Target, an AraC-type arabinose-binding/dimerisation domain-containing protein from an unclassified Blautia: MLVSEMNGIRPVDAGRQDCHDLHSWGPGVRQCYIIHYIISGKGTFTCGKKTYTLTAGQSFLICPEQVVQYAPDENEPWEYVWVDFVGEQCRQILARSVLNPQQPAAPPLRQERLLPYFERLCQMELYRRNSQEAVGVLLALLGVYQDLAEPQREERKKEDPRIMERWL

Starting binder, a 63-residue minibinder: MSPRARRNARREARAAERMLKEHGLLDDAPVTIDVEYDPDSGLYEATLRQGDRRALYQGPLPD

A model of the two together, with the target as the first chain:
């Protein structure tokens, strides 16, 4: 049984791009889910009729069947890492995340929260990209964006003294 | 890329041609499709050209 059949999601590719040469992409369609995390600089991401101006620490999500275009700022071109991923569970997993098809840009996150996962995926050899470890790293990365969608969970526990007493 | 994989990639790109025309990236006219495969990434990228217009289509290799 393939890893993708067991998990419904797997990474396809990951990389890092310094857009100092003003590398851009589009207009076009990409038939993967793709998250870009911006390490430095800024640029624009256009998805449908909306254009987002994004800077260091922000992320953007590309989904299948979407017309997209993205380009670095001419004066302060971005550098980013990315991961492409596929699977029948991708949409359901992303629905619980601050990055989702309806909200394809995320507020800034500190690099130490995300960059290690992106880098680990970048360092994996091609034959390991369809492995449980690769899926596990991808899910950990997605978990960071999912945890942000529920930022008040610990605050709700603090607001109920009975919950605090049980946990202490 | 194997000849079978290239044929599948071209078929996928032609299927995407309708989507790109529906989004206004291409006019309803003949389209030239060039497909490249990157073995390092495992992805293919099709460049669809029509006169001065150009659109991109990228995806994983079809099974």

The site centred on target residues W25 to C32, a strand and its flanking loops. The binder's third strand paired with this stretch through backbone hydrogen bonds from L56 and Q58. Binder helix 1 and the following loop lay against target V29, E65 and V67, while binder S41 and L43 met target D13 and V12. Nothing was measured: all structures and effects on binding came from a model.

## Design 1: E45R + P60N

In this binder, E45R + P60N reduced predicted binding. E45, on strand 2, had hydrogen-bonded to target W25, which arginine only grazed. Loop residue P60 had rested on target C32, whereas asparagine made just faint contact with target V12 and Q31. The binder also shifted, so either loss may have mattered. The starting sequence remained the baseline.

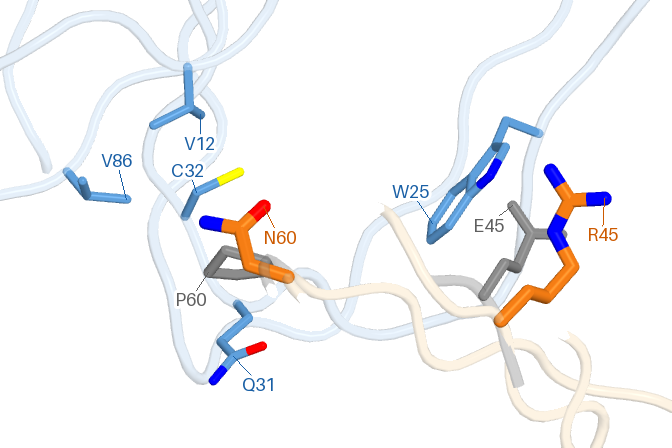
P60N + E45R near target V12, W25, Q31 and C32, with old side chains gray, new ones orange and target residues blue. Each close-up shows one of several predicted models, with close polar atoms joined by dashes; the description keeps to bonds found in a majority of the models.

## Design 2: L43I + Y57A

L43I + Y57A appeared inconsequential for predicted binding. Isoleucine on strand 2 gave up leucine's contact with target V12. Alanine on strand 3 lost the tyrosine's packing on target V29 and Q31 and its hydrogen bond to Q31. New hydrogen bonds, from binder E12 and Y44 to target Q31 and from binder Y37 to target Y127, may have compensated. The baseline stayed.

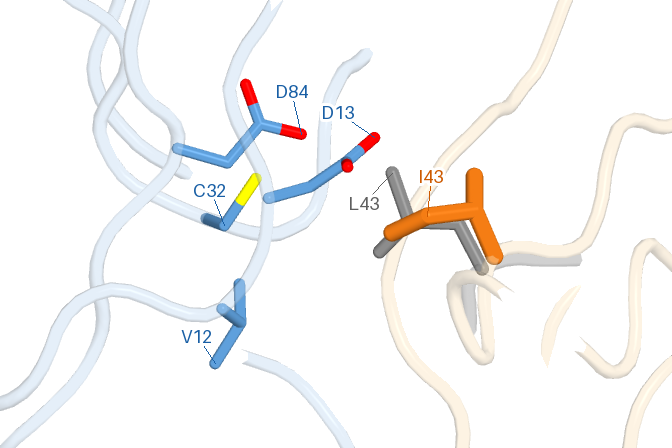
L43I beside target V12, D13, C32 and D84.

## Design 3: P39N + A55Q + L56K + Y57L

For P39N + A55Q + L56K + Y57L, the model expected binding to fall sharply, and the design was dropped. No reliable pose emerged. P39 and A55 had been marginal contacts, but L56 and Y57 had covered target W25, V29 and Q31. Changing three consecutive residues of the pairing strand, one from leucine to a charged lysine, plausibly disrupted its fit.

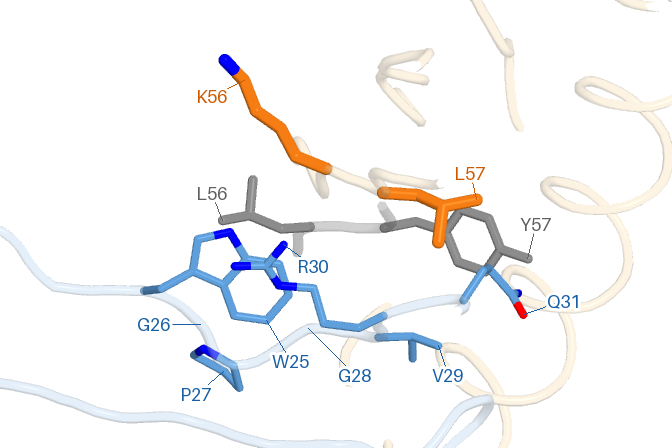
L56K + Y57L with target residues W25 to Q31.

## Design 4: L43F + L56I

As a variant of the baseline, L43F + L56I was predicted to be a weaker binder and was not kept. I56 retained the contact with target W25 and the backbone bonds to target P27 and V29. Phenylalanine at 43 moved from target V12 to D84, while binder S41 and P60 lost their contacts. Trading a nonpolar partner for an acid may have suited the ring poorly.

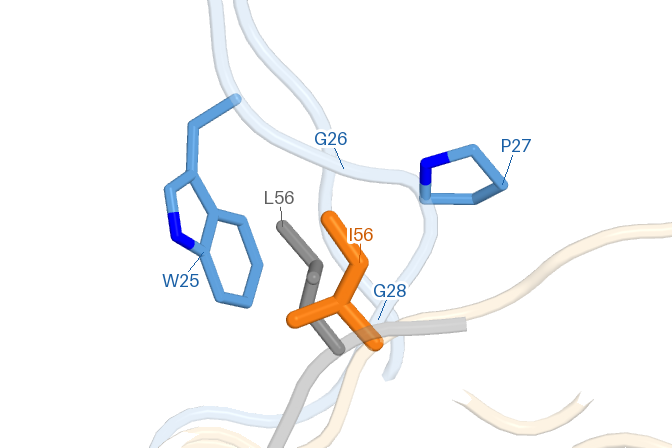
L56I beside target W25, G26, P27 and G28.

## Design 5: L20Y + E45N + L56M + G59A

L20Y + E45N + L56M + G59A on the target: probable severe impairment. The model could not place this binder with confidence, and it was discarded. E45 and L56 had both engaged target W25, while L20 and G59 had only brushed target V29 and Q31. Without a pose, the contacts could not explain the loss.

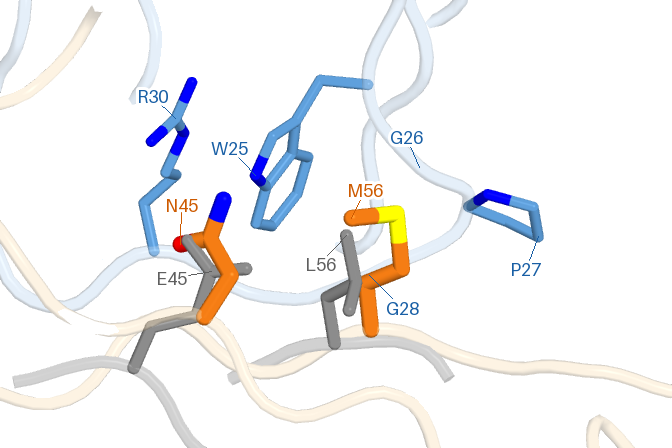
L56M + E45N near target W25, G26, P27 and R30.

## Design 6: A15F + P60F

In this binder, A15F + P60F boosted predicted binding, and it became the baseline. Helix position 15 had no stable target contact before or after. At 60, proline's contact with target C32 gave way to phenylalanine packing on target V12, with a backbone hydrogen bond to target Q31. Binder Y57 lost its own hold on Q31. F60 seemed the likelier contributor, since it covered a nonpolar surface and freed a backbone NH that proline lacks, but it was not tested alone.

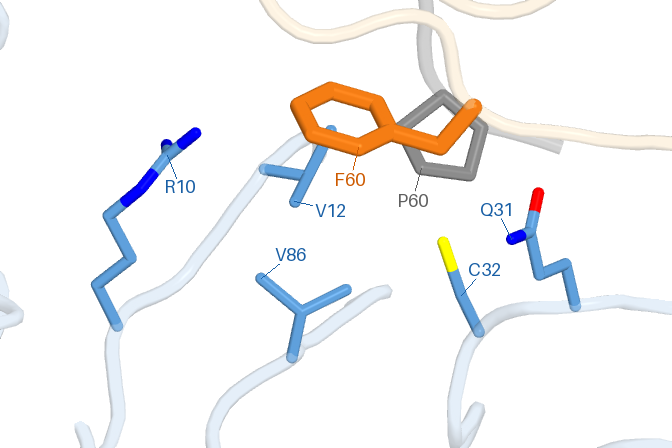
P60F among target R10, V12, Q31, C32 and V86.

## Design 7: D40K + A55L

D40K + A55L appeared detrimental to predicted binding and was set aside. Loop residue D40 had been close to target R128, while lysine only skimmed target L126, so the charge reversal may have cost a weak attraction. Leucine at 55 made fuller contact with target P27 than alanine had, but binder L25 lost P27 and binder H23 lost target V67.

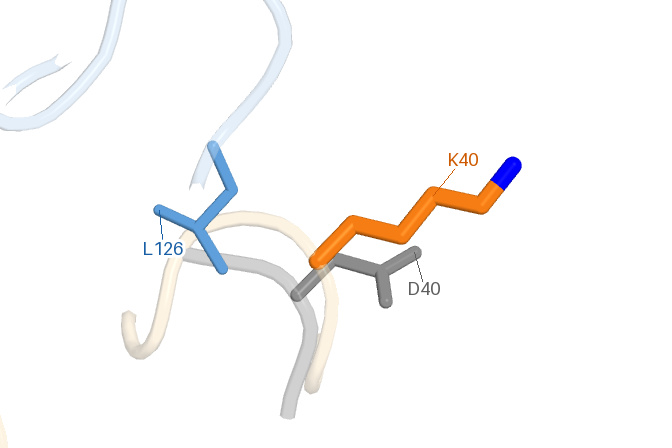
D40K beside target L126.

## Design 8: E12Y + M19R + D40N + A55V

For E12Y + M19R + D40N + A55V, the model expected binding to rise substantially, and all four were carried into the baseline. M19, on helix 1, had lain against target V29 and E65. Arginine instead formed a salt bridge with E65, while binder H23 gained packing on both residues and a hydrogen bond to E65. Y12, N40 and V55 made only slight contact with target Q31, Y127 and P27, respectively. The polar network around E65 offered a plausible explanation, though no mutation could be credited individually.

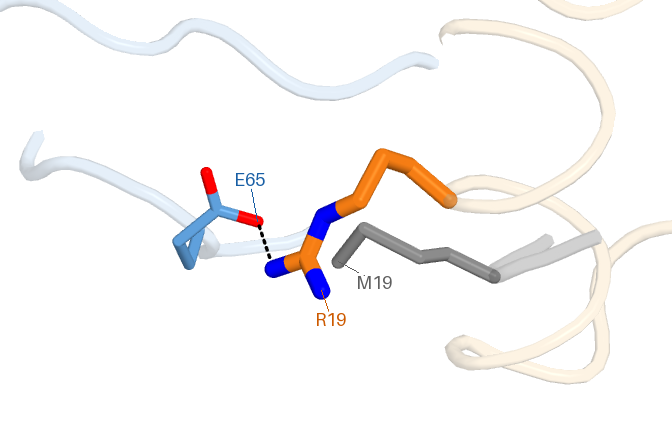
M19R beside target E65, with the old binder laid onto the new pose.

## Design 9: Y12Q + V55F

As a variant of the baseline, Y12Q + V55F was predicted to bind much more weakly and was rejected. Glutamine lost the tyrosine's light touch on target Q31. Phenylalanine packed against target P27, and binder Y57 switched its hydrogen bond from target E65 to Q31. As with A55L, more bulk against P27 accompanied a loss, although these modest contact changes hardly explained its size.

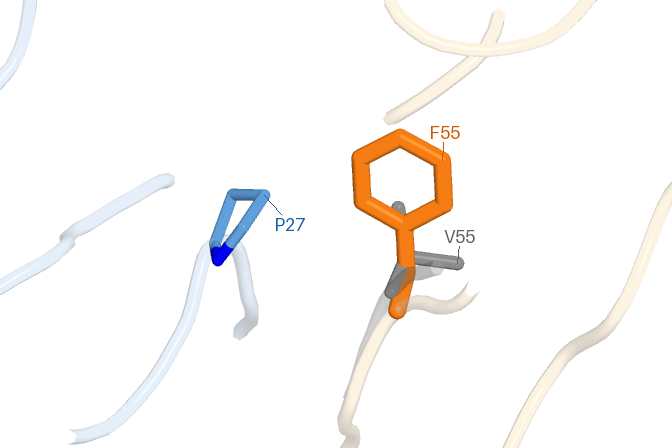
V55F beside target P27.

## Design 10: H23Y + F60Y

H23Y + F60Y on the target: probable impairment. Y23 kept histidine's contacts with target V29 and E65 and added V67. Y60 kept the backbone bond to target Q31 but no longer packed on target V12 and C32, as F60 did in the baseline. Binder Y57 also lost its bond to E65. The added hydroxyl at 60 may have been a poor match for that nonpolar patch. Neither mutation was retained.

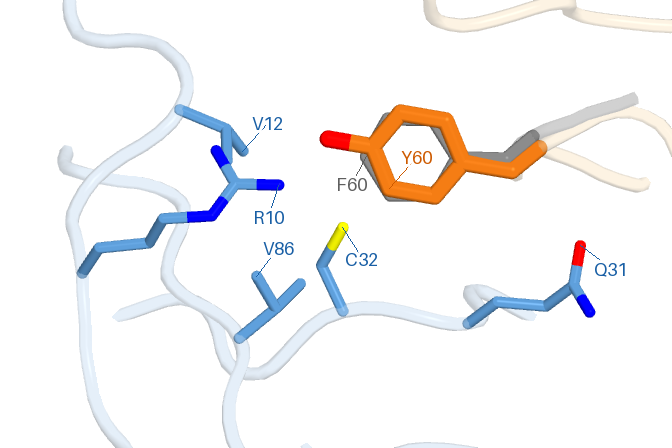
F60Y among target R10, V12, Q31, C32 and V86.

## Design 11: L25Y + E45Y

In this binder, L25Y + E45Y greatly reduced predicted binding, so the baseline stood. Tyrosine at loop position 25 kept leucine's contact with target V67, reached target P27 and hydrogen-bonded to target Q69. Y45, however, lost the bond to target W25 and found no lasting partner. The pose moved and binder H23 came away from target V29 and E65, which probably outweighed the local gains.

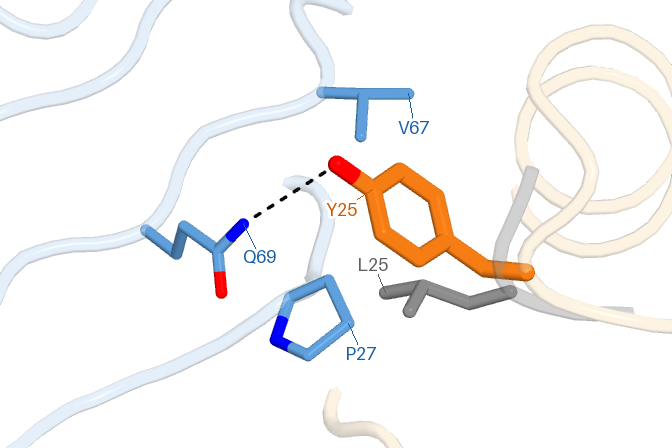
L25Y near target P27, V67 and Q69, with the old binder laid onto the new pose.

## Design 12: P39S + L56E + Y57F + F60W

P39S + L56E + Y57F + F60W appeared detrimental to predicted binding and was not adopted. Position 39 stayed off the target. E56 preserved the strand pairing and added hydrogen bonds to target W25 and the G26 backbone, while W60 extended its packing to target Q31 and V86. F57, lacking a hydroxyl, lost the bond to target E65. That loss, or the cost of shielding a carboxylate from water at 56, may have outweighed the new contacts.

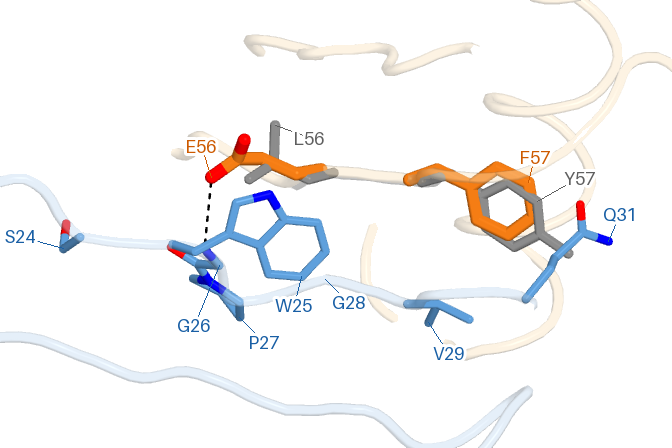
L56E + Y57F along target residues S24 to V29 and Q31.

## Design 13: H23N + L56P

For H23N + L56P, the model expected binding to fall steeply, and the baseline was unchanged. Asparagine gave up histidine's packing on target V29 and E65 and its hydrogen bond to E65. Proline still lay against target W25 and G26, but, having no backbone NH, it lost the bond to target P27. The helix contact and the strand pairing were thus probably weakened together.

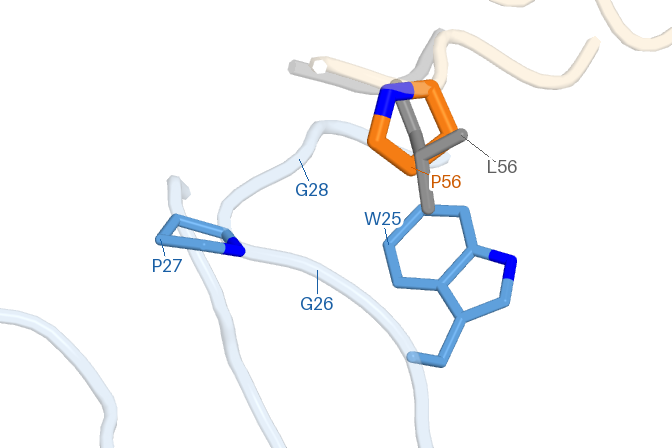
L56P beside target W25, G26, P27 and G28.

## Design 14: R19L + E45D + V55A + L56M

As a variant of the baseline, R19L + E45D + V55A + L56M was predicted to be about equally effective and did not replace it. L19 exchanged the salt bridge with target E65 for packing on target V29. The shorter D45 lost the hydrogen bond to target W25. M56 reproduced leucine's contacts, A55 stayed marginal, and binder L25 gained target P27 and G28. Neither the salt bridge nor the W25 bond seemed indispensable, perhaps because nonpolar packing made up for them.

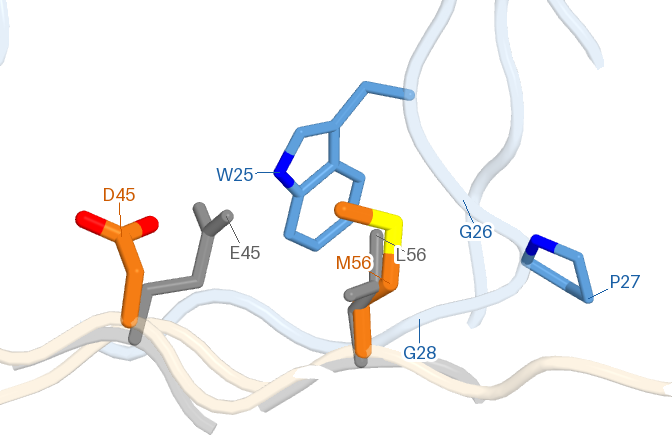
L56M + E45D near target W25, G26, P27 and G28.

## Design 15: R19S + L56V + Y57W + Q58Y

R19S + L56V + Y57W + Q58Y on the target: probable major impairment. Serine lost the salt bridge with target E65 and, unlike leucine, offered nothing in exchange. W57 also lost its bond to E65, and V56 no longer reached target G26. Y58 traded glutamine's hydrogen bond to target R30 for one to target D84 and added contact with target W25. The strand's bonds at 56 and 58 survived, which suggested that pairing alone was insufficient. The design was discarded.

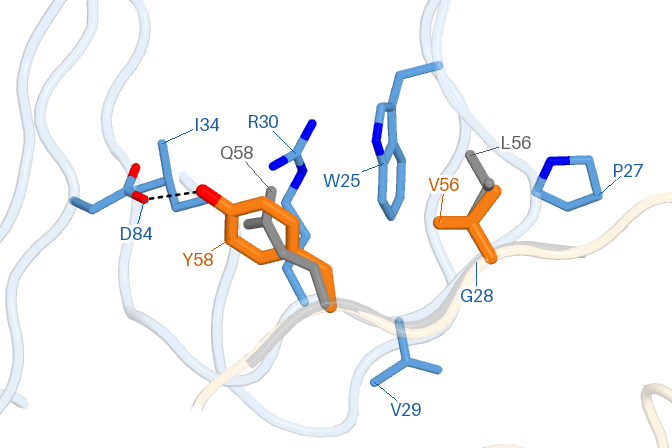
Q58Y + L56V near target W25, V29, R30, I34 and D84.

## Design 16: Y12F + F15Y + N40D + R54Y

In this binder, Y12F + F15Y + N40D + R54Y left predicted binding essentially unaltered, and the baseline stayed. F12 lost a faint contact with target Q31, but Y15 hydrogen-bonded to that residue. D40 formed a salt bridge with target R128, and Y54 bonded to the backbone of target G26. All three new bonds came from previously marginal positions, where competition from water may have limited their value.

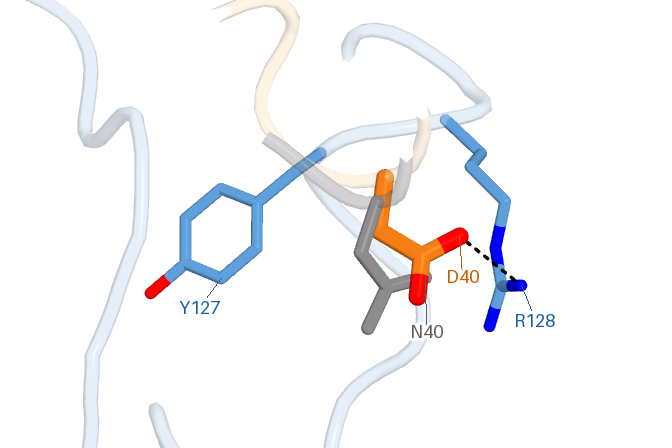
N40D beside target Y127 and R128.

## Design 17: Y12L + L25E + L56R + Q58R

Y12L + L25E + L56R + Q58R appeared highly detrimental to predicted binding and was dropped. Position 12 remained marginal. E25 placed a charge against nonpolar target V67, and R56 kept target W25 but lost G26. R58 replaced glutamine's hydrogen bond to target R30 with a close approach of two positive charges. Repulsion there was a likely contributor, though the other new charges could also have hurt.

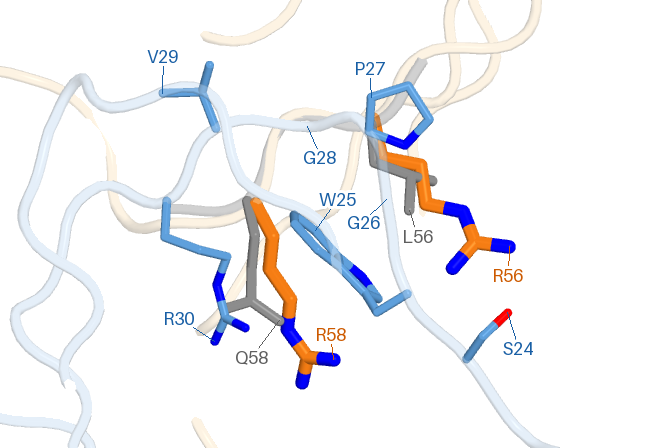
Q58R + L56R along target residues S24 to R30.

## Design 18: L25I + L43F

For L25I + L43F, the model expected binding to fall, and neither mutation was kept. I25 still met target V67. F43 again left target V12, this time for D13, C32 and D84, and binder H23 lost its packing on target V29 and its hydrogen bond to target E65. This second loss with L43F suggested that a large ring fitted poorly between the two acids.

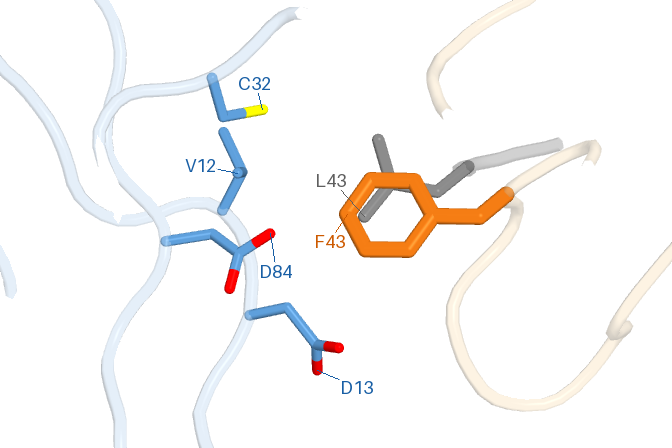
L43F among target V12, D13, C32 and D84.

## The resulting binder

Best overall was design 8: MSPRARRNARRYARFAERRLKEHGLLDDAPVTIDVEYDPNSGLYEATLRQGDRRVLYQGFLPD

It carried E12Y + A15F + M19R + D40N + A55V + P60F and was predicted to bind far better than the start, with a confidently modelled interface.

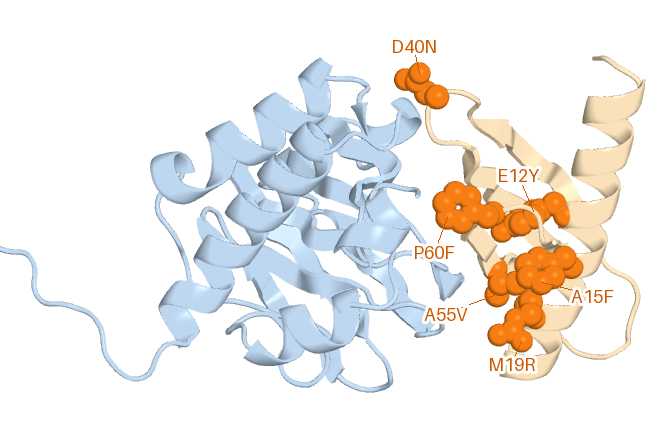
The final complex, with the target pale blue, the binder pale orange and side chains differing from the start as orange spheres.

## What the target wanted

The predictions favored a binder strand at 56 to 58 paired with target P27, V29 and Q31. Position 56 suited a flexible nonpolar side chain against target W25 and G26: leucine, with methionine tolerated in one of two designs. Q58 supplied a neutral partner for target R30. Y57 covered target V29 and Q31 and bonded to E65, although alanine was tolerated in an early design.

On the helix side, the model favored R19 and H23 around target E65, with leucine a possible alternative at 19, and L25 against target V67. At the other end, it favored F60 over target V12 and C32, with an aliphatic residue at 43.

Predicted losses accompanied proline, charged or β-branched residues at 56, arginine at 58, large side chains at 55, phenylalanine at 43 and other aromatics at 60. Extra polar bonds at the rim brought no evident gain. Because every design combined mutations, these preferences remained inferences.